# Fitting a minibinder to cytochrome b-c1 complex subunit 7

A largely hydrophobic surface interrupted by polar groups poses a chemical problem: a binder must cover the nonpolar side chains without crowding them or burying an unpaired charge. The target here, cytochrome b-c1 complex subunit 7 from Bacillariophycidae, presented such a surface, mostly on helices. All structures and binding outcomes below were computed rather than measured.

Target sequence: MATQMFSKGFMNWAAKAYQKSLAGELNKMGLRWEDLIISARAPVTEAMELADPDVMKGRMRRLKRASDLSYKGKVLTDYVDVAKLEPFKFELWDDVKKLQARDEEYAIMNLHKK

Starting minibinder, 71 residues: SDEEKEERLEFVKAFFDREDEILDEALEFVEEEAKSSDDPEEILLGRLFIRVLKKALKEFYKLVEKHILSQ

Predicted starting complex, target first:
């Protein structure tokens, strides 16, 4: 039923429209998608601890700026060229994935030792 | 056809209304965790995430509605 209502072309357009809408809202706050999907899971916490300090400082500055903008009711795109913003840039995710795979492998190896 | 447009609009509106309800429930959860949280930055992050998603969802709905009506 749903596939008959919506073509593959429409679904592709909709995915792009959603990404554009999300990018717009992220840019208004000077945030990246990666800044917001962080969890307190061990692989994420470890990746943040091992990350380049400049990466972590950048993330903290973006979060502080977003909080300040929100408090003041201001929008970053009034002050900064949108072309300079990278809302979908990833700096931590590859390391998170590597550490998650490592932890899963260690869990399997430890089961065998027992 | 106009009938197909109406069916698509009804489906899309129901979908977006349900997604907005889910995000309202998520925000209520974040606010309850804030009462007992010992990590205020994580609570702030959760609020920002949900607010960004809610606003993006509203703008996305407007684009989809306009697209369907223009067909």
């Amino acid at each position: 039923m749903a596939t008959q209502m919506f073509s593959k072309g429409f679904m592709n357009w909709a995915a792009k429209a959603y990404q554009k809408s999300l990018a717009g809202e992220l840019n208004k706050m000077g945030l990246r998608w990666e800044d917001l999907i962080i969890s307190a899971r061990a692989p994420v916490t470890e990746a943040m601890e091992l990350a380049d300090p400049d990466v972590m400082k950048g993330r903290m500055r973006r979060l502080k700026r977003a909080s300040d903008l929100s408090y003041k009711g201001k929008v970053l795109t009034d002050y900064v060229d949108v072309a300079k913003l990278e809302p979908f840039k990833f700096e931590l995710w590859d390391d998170v994935k590597k550490l998650q795979a490592r932890d899963e492998e260690y869990a399997i190896m430890n089961l065998h030792k027992k | 056809s106009d009938e197909e447009k109406e069916e698509r609009l009804e489906f899309v509106k129901a979908f977006f209304d349900r997604e907005d309800e889910i995000l309202d429930e998520a925000l209520e959860f974040v606010e309850e965790e804030a009462k007992s949280s010992d990590d205020p930055e994580e609570i702030l992050l959760g609020r920002l995430f949900i607010r960004v998603l809610k606003k993006a969802l509203k703008e996305f709905y407007k684009l989809v509605e306009k697209h369907i009506l223009s067909q």

In the starting model, Arg8, Phe11 and Val12 on binder helix 1 met the target's Met5 and Phe6. Binder helix 2 supplied the rest of the interface, running from the target's Leu63 past Trp33, Leu36 and Glu25 to Phe10 and Trp13. Each design was made from, and compared with, the best one so far, called the parent sequence.

## The contacts with target Phe6, Glu25 and Leu63

Following Val12Asn + Lys55Glu, predicted affinity decreased relative to the parent sequence. Val12 on helix 1 had packed against target Phe6, and Lys55 on helix 2 against target Glu25. The variant could not be placed reliably. An amide is a poor substitute for a hydrocarbon beside an aromatic ring, and neighboring glutamates repel, so either edit could have been responsible.

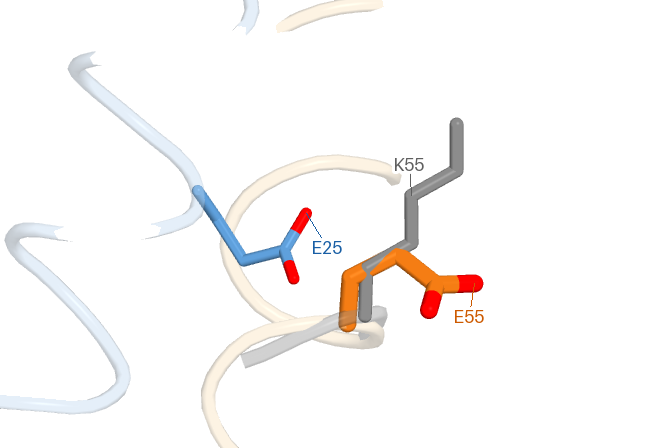
Lys55Glu beside target Glu25, with the variant laid onto the parent's pose; in the close-ups, old side chains are gray, new ones orange and target residues blue. The close-ups each come from a single predicted structure, whose polar contacts are dashed; the text follows the consensus of the predictions, so the two can differ.

With Glu41Ala + Leu45Met on helix 2, modelled binding was essentially unaffected. Glu41 had only grazed target Met60, and alanine made no lasting contact. Methionine rested on target Leu63 just as leucine had, suggesting that this patch accepted either medium-sized hydrophobic side chain. The edits were not kept.

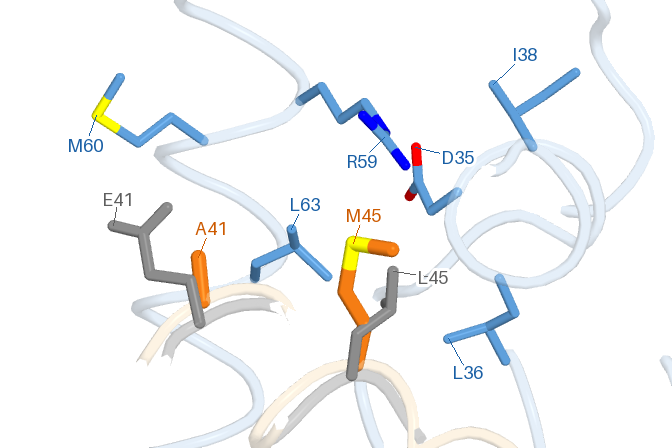
Leu45Met + Glu41Ala with target Asp35, Leu36, Ile38, Arg59, Met60 and Leu63.

Leu45Tyr + Phe49Trp + Ala56Leu + Leu63Ile, all on helix 2, was predicted to reduce binding. In the parent, Leu45 met target Leu63, Phe49 covered target Trp33 and Leu36, and Ala56 sat against target Leu22 and Glu25. The binder's own Leu63 merely brushed target Trp13 and Ala17. Enlarging three packed side chains may have crowded the interface, though no dependable structure was available to show it.

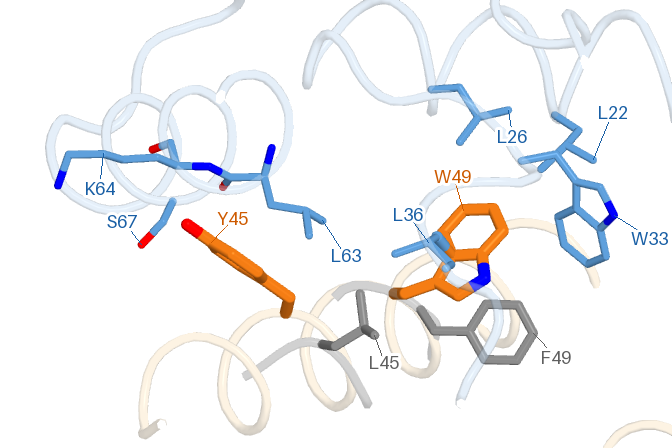
Leu45Tyr + Phe49Trp among target residues including Trp33, Leu36 and Leu63.

## The middle of helix 2, opposite target Ser21 to Leu26

Expected affinity fell after Ala56Tyr + His67Gln. The backbone of Ala56 had been close enough to hydrogen-bond with target Ser21, which probably left little room for a phenol ring. His67, near the end of helix 2, had lain against target Phe10 and Trp13, and glutamine offers no ring to such partners. The new arrangement was uncertain.

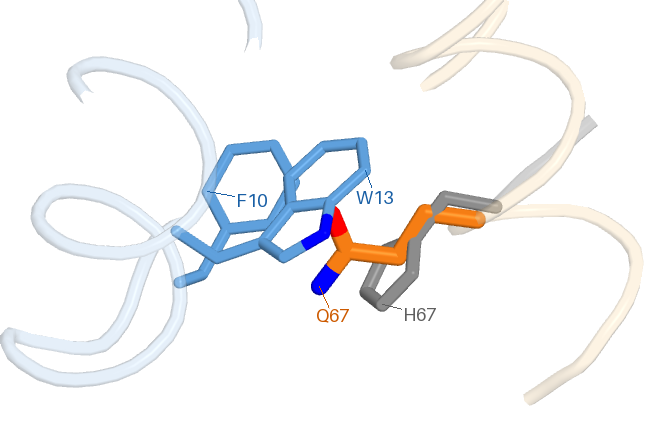
His67Gln, overlaid on the parent's pose, with target Phe10 and Trp13.

As for Leu48Arg + Ala56Asn, predicted binding suffered. Leu48 had lightly touched target Leu36 and Ala66, both nonpolar, and no trustworthy pose emerged for the variant. Arginine and asparagine both pay a price for shedding water, which their surroundings may not have repaid with hydrogen bonds. Asparagine also added bulk at position 56.

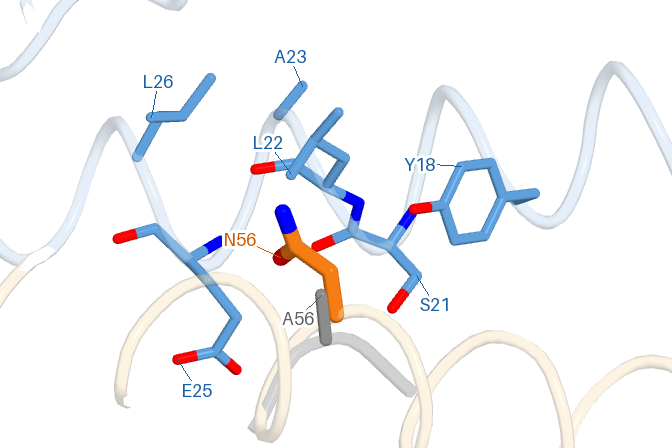
Ala56Asn, superimposed on the parent's pose, among target residues including Ser21, Leu22 and Glu25.

The prediction for Ala56Met + Glu59Met was weaker binding. Binder Glu59 had sat near the like charge of target Glu25, so a neutral replacement might have eased repulsion. Any such benefit was apparently outweighed, perhaps by a long methionine where a methyl group had met target Leu22. The new contacts could not be assigned.

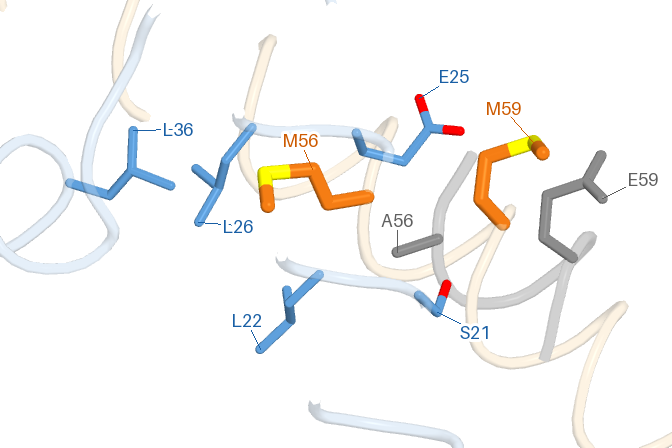
Ala56Met + Glu59Met with target Ser21, Leu22, Glu25, Leu26 and Leu36.

Computed affinity decreased following Val52Trp + Ala56Thr. Val52, one turn from Ala56, had fitted against target Leu26 and Leu36. Tryptophan is much larger, while threonine branches close to the backbone and favors helices less than alanine does. Either could have disturbed the fit, but the variant's placement was unresolved. The starting design remained the parent sequence.

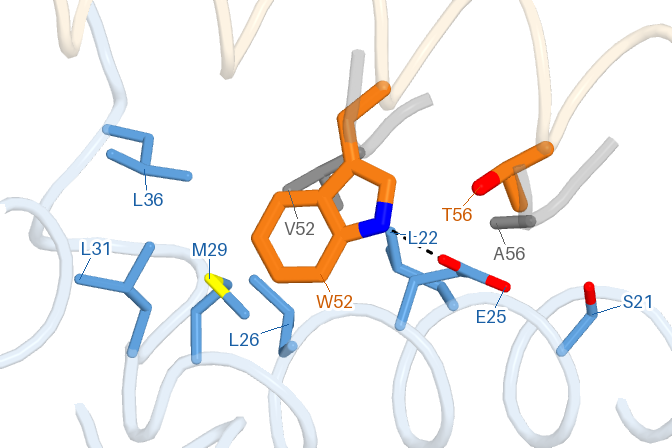
Val52Trp + Ala56Thr among target residues including Leu22, Glu25, Leu26 and Leu36.

## Along helix 2, from target Trp33 to Trp13

With Phe49Leu + Lys55Arg, predicted binding improved. Leucine kept phenylalanine's contacts with target Trp33 and Leu36, and arginine lay against target Glu25 as lysine had. Elsewhere, binder Arg51 gained a hydrogen bond to target Ser70. A smaller residue at 49 may have let the helix settle differently, although neither edit was tested alone. Both were carried forward.

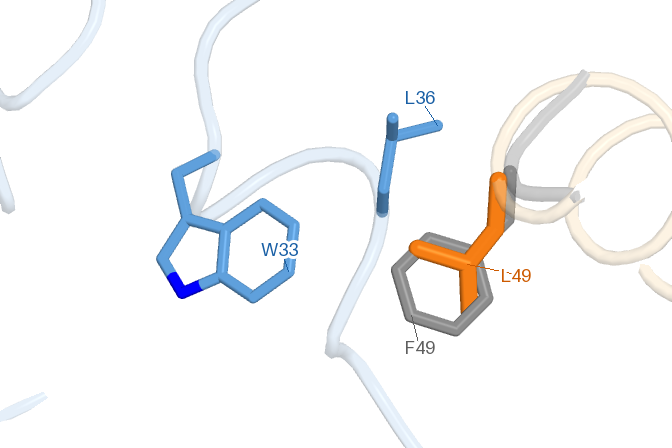
Phe49Leu beside target Trp33 and Leu36.

Glu59Gln + Leu63Tyr was predicted to reduce binding greatly. Glutamine removed the like charge near target Glu25, but only skimmed that residue and Ser21. Binder Leu63 had made glancing contact with target Trp13, Ala17 and Ser21, whereas tyrosine found no steady partner. These modest changes did not explain so large a loss.

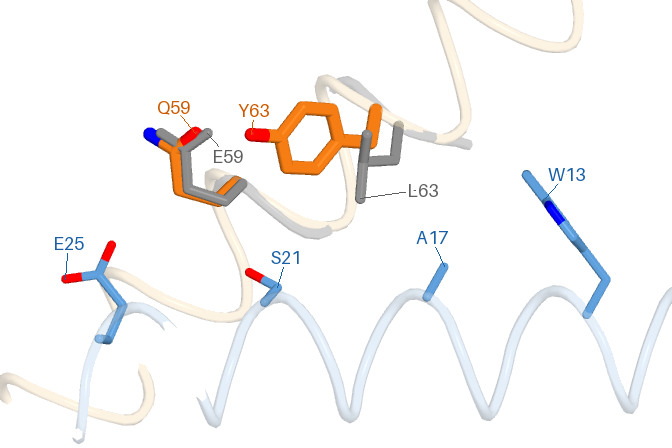
Leu63Tyr + Glu59Gln with target Trp13, Ala17, Ser21 and Glu25.

After Leu48Ile + Arg55Lys + Phe60Met + Ile68Val, modelled affinity dropped far below that of the parent sequence. Phe60 had spread over target Ala14, Ala17 and Tyr18, with its backbone hydrogen-bonded to Ser21. Leu48 had packed against target Ala66 and Arg55 against target Glu25, while Ile68 had no consistent contact. Losing the broad ring at 60 was a plausible cause, but four edits and an unreliable pose left the question open.

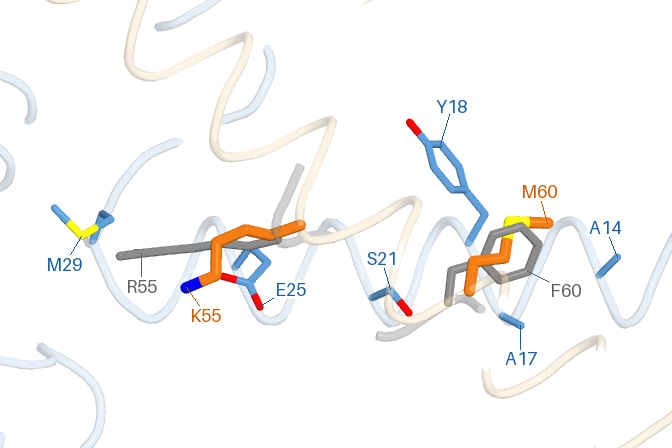
Phe60Met + Arg55Lys among target residues including Ala14, Ala17, Tyr18 and Glu25.

In the case of Glu28Ala + Leu49Lys, computed binding improved. Position 28 on helix 1 had no regular contact with the target before or after. Lys49 still packed against target Leu36 but gave up Trp33, so the contacts offered no clear explanation. Lysine may have packed with its hydrocarbon stem while leaving its charge in water, or alanine may have steadied helix 1. Both edits entered the parent sequence.

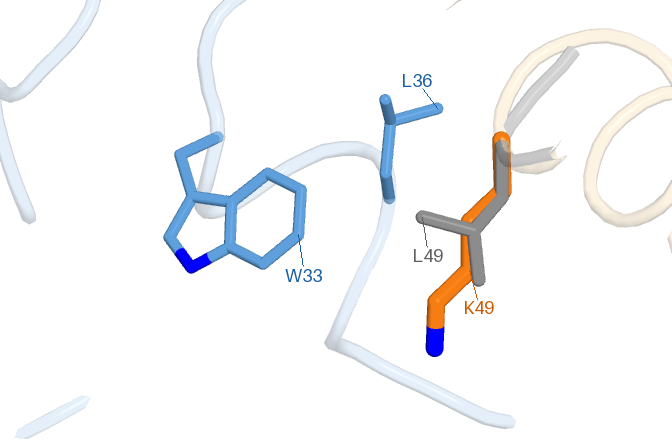
Leu49Lys with target Trp33 and Leu36.

## Helix 1 at target Met5, and the packing face of helix 2

Arg8Gln + Glu42Arg + Arg51Ala + Leu69Arg was predicted to enhance binding. In this parent, Arg8 simply packed against target Met5 and Phe6. Glutamine kept that packing and restored a hydrogen bond to the Met5 backbone seen in the starting model, perhaps because its shorter side chain suited the distance. On helix 2, position 42 lost a faint contact with target Ser39 and Ala40, position 51 lost its bond to target Ser70, and position 69 remained unengaged. The Ser70 bond therefore seemed dispensable. All four edits were kept, though none could be credited individually.

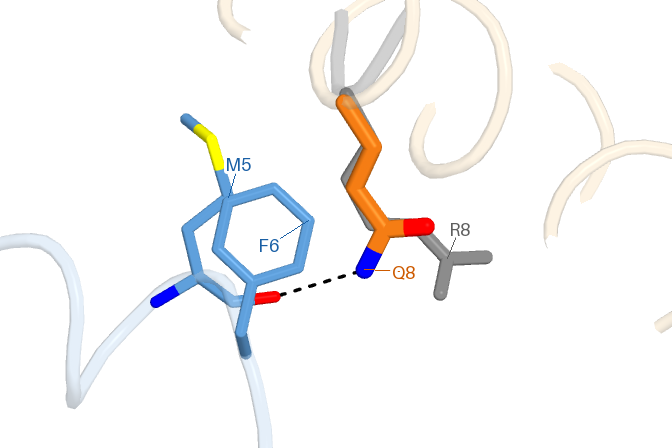
Arg8Gln beside target Met5 and Phe6.

Predicted affinity decreased sharply following Phe11Tyr + Leu44Ala + Leu53Asn + Ala56Glu. Tyr11 preserved the packing against target Met5 and Phe6, but Ala44 scarcely reached target Ser67, where leucine had packed, and Asn53 let go of target Trp33. Glu56 pressed against target Tyr18, Ser21, Leu22 and Glu25, hydrogen-bonding to Ser21 and the Leu22 backbone. Meanwhile, binder Val52 lost target Leu26, and Phe60 lost its backbone bond to target Ser21. The glutamate may have gained its contacts at its neighbors' expense.

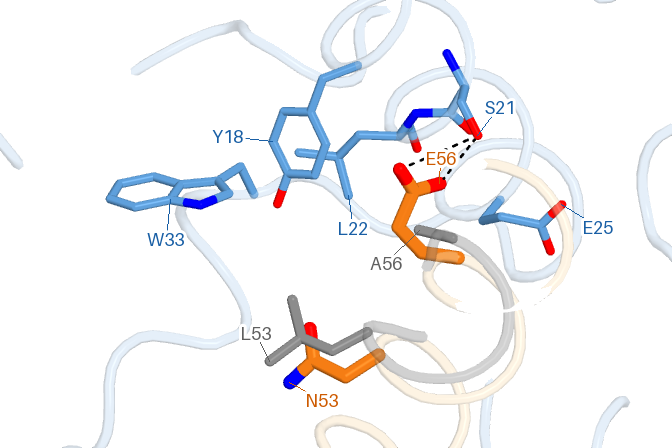
Ala56Glu + Leu53Asn with target Tyr18, Ser21, Leu22, Glu25 and Trp33.

With Gln8Val + Lys49Phe + Val52His + Val64Ile, expected binding suffered heavily. The variant had no well-defined pose, so only the parent's contacts offered clues. Valine at 8 lacked an amide to offer the backbone of target Met5, and histidine at 52 put a polar ring where valine had met target Leu26 and Leu36. The other edits added bulk at 49, beside target Leu36, and at 64, beside target Phe10 and Trp13.

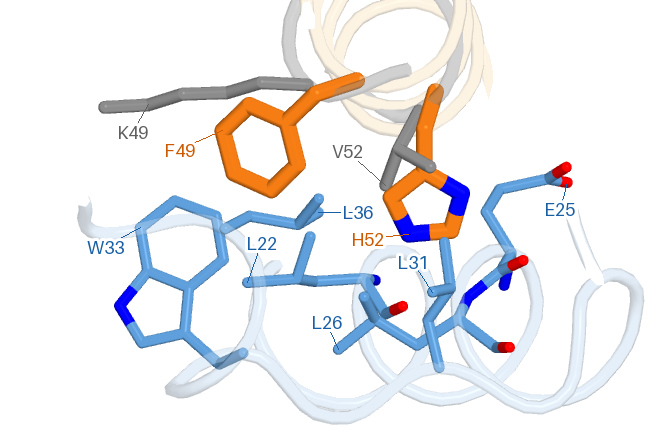
Lys49Phe + Val52His, laid onto the parent's pose, near target Leu26, Trp33 and Leu36.

The prediction for Lys49Glu + Ala56Arg + Phe60Gly + Ile68Ser was much weaker binding. Glycine removed the ring that had covered target Ala14, Ala17 and Tyr18, and probably loosened the helix. Arginine was likely too large for alanine's place against target Leu22 and Glu25. Position 49 also reversed charge beside target Leu36, and serine replaced an isoleucine that had grazed target Phe6 and Phe10. The new contacts were too uncertain to describe.

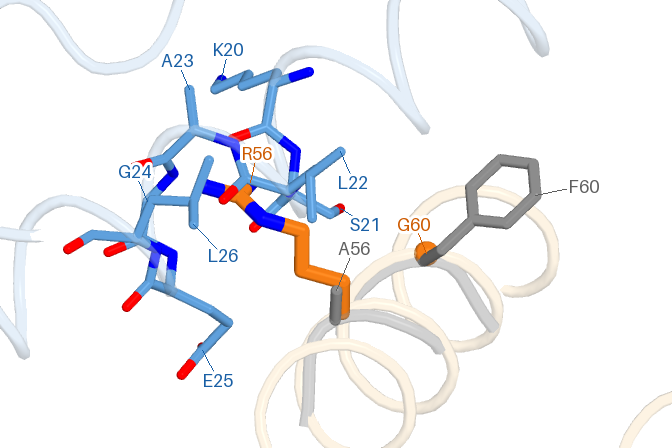
Ala56Arg + Phe60Gly, overlaid on the parent's pose, with target Lys20 through Leu26.

Following Glu7Ala + Val12Leu + Glu41Ser + Lys49Phe, computed affinity fell steeply. On helix 1, position 7 still brushed target Met5 and position 12 still packed against target Phe6. On helix 2, serine abolished a salt bridge that Glu41 made with target Arg59 in this parent. Phe49 kept target Leu36 and regained Trp33, while the hydrogen bond to target Ser21 moved from the backbone of Phe60 to that of Ala56, as in the starting design. The lost ion pair, a shifted helix or both may have been responsible.

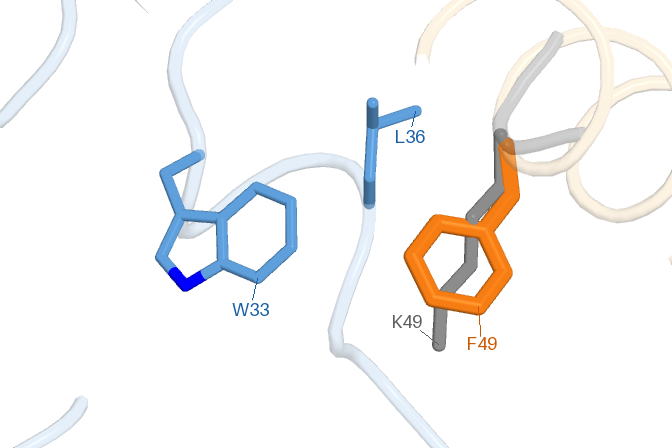
Lys49Phe beside target Trp33 and Leu36.

## The interface as a whole

The best design carried Arg8Gln + Glu28Ala + Glu42Arg + Phe49Lys + Arg51Ala + Lys55Arg + Leu69Arg. It was predicted to bind far better than the starting design, and its interface was modelled with confidence.

Final sequence: SDEEKEEQLEFVKAFFDREDEILDEALAFVEEEAKSSDDPERILLGRLKIAVLKRALKEFYKLVEKHIRSQ

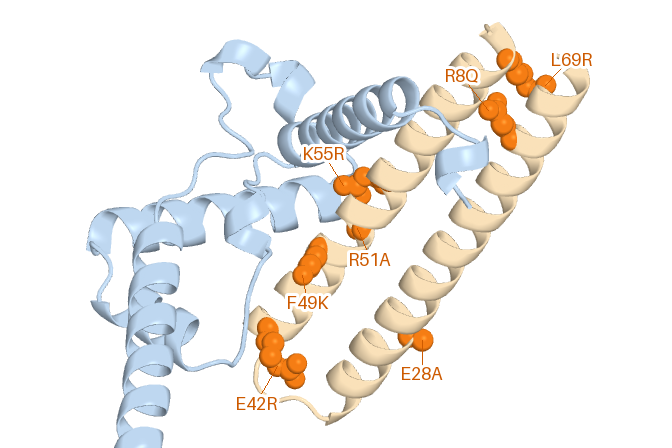
The final complex, with the target pale blue, the binder pale orange and side chains that differ from the start as orange spheres.

The predictions favored a hydrophobic stripe along binder helix 2. Leucines at 44, 45, 48 and 53 met target Ser67, Leu63, Ala66 and Trp33, respectively. Compact Val52 and Ala56 lay against target Leu22, Leu26 and Leu36, and the ring of Phe60 covered target Ala14, Ala17 and Tyr18. Val64 and His67 continued the stripe over target Phe10 and Trp13. On helix 1, nonpolar Phe11 and Val12 packed against target Phe6.

The favored polar residues had particular partners. Gln8 hydrogen-bonded to the backbone of target Met5, while Glu41 and Arg55 formed salt bridges with target Arg59 and Glu25. At position 49, designs introducing leucine or lysine fared better than those introducing an aromatic ring or glutamate.

Because edits always came in groups, these preferences remained inferences. The predictions argued against bulky rings at 49 and 52, against removing the ring at 60, and most consistently against enlarging Ala56, since every design that did so was expected to bind more weakly, whatever the chemistry of the replacement.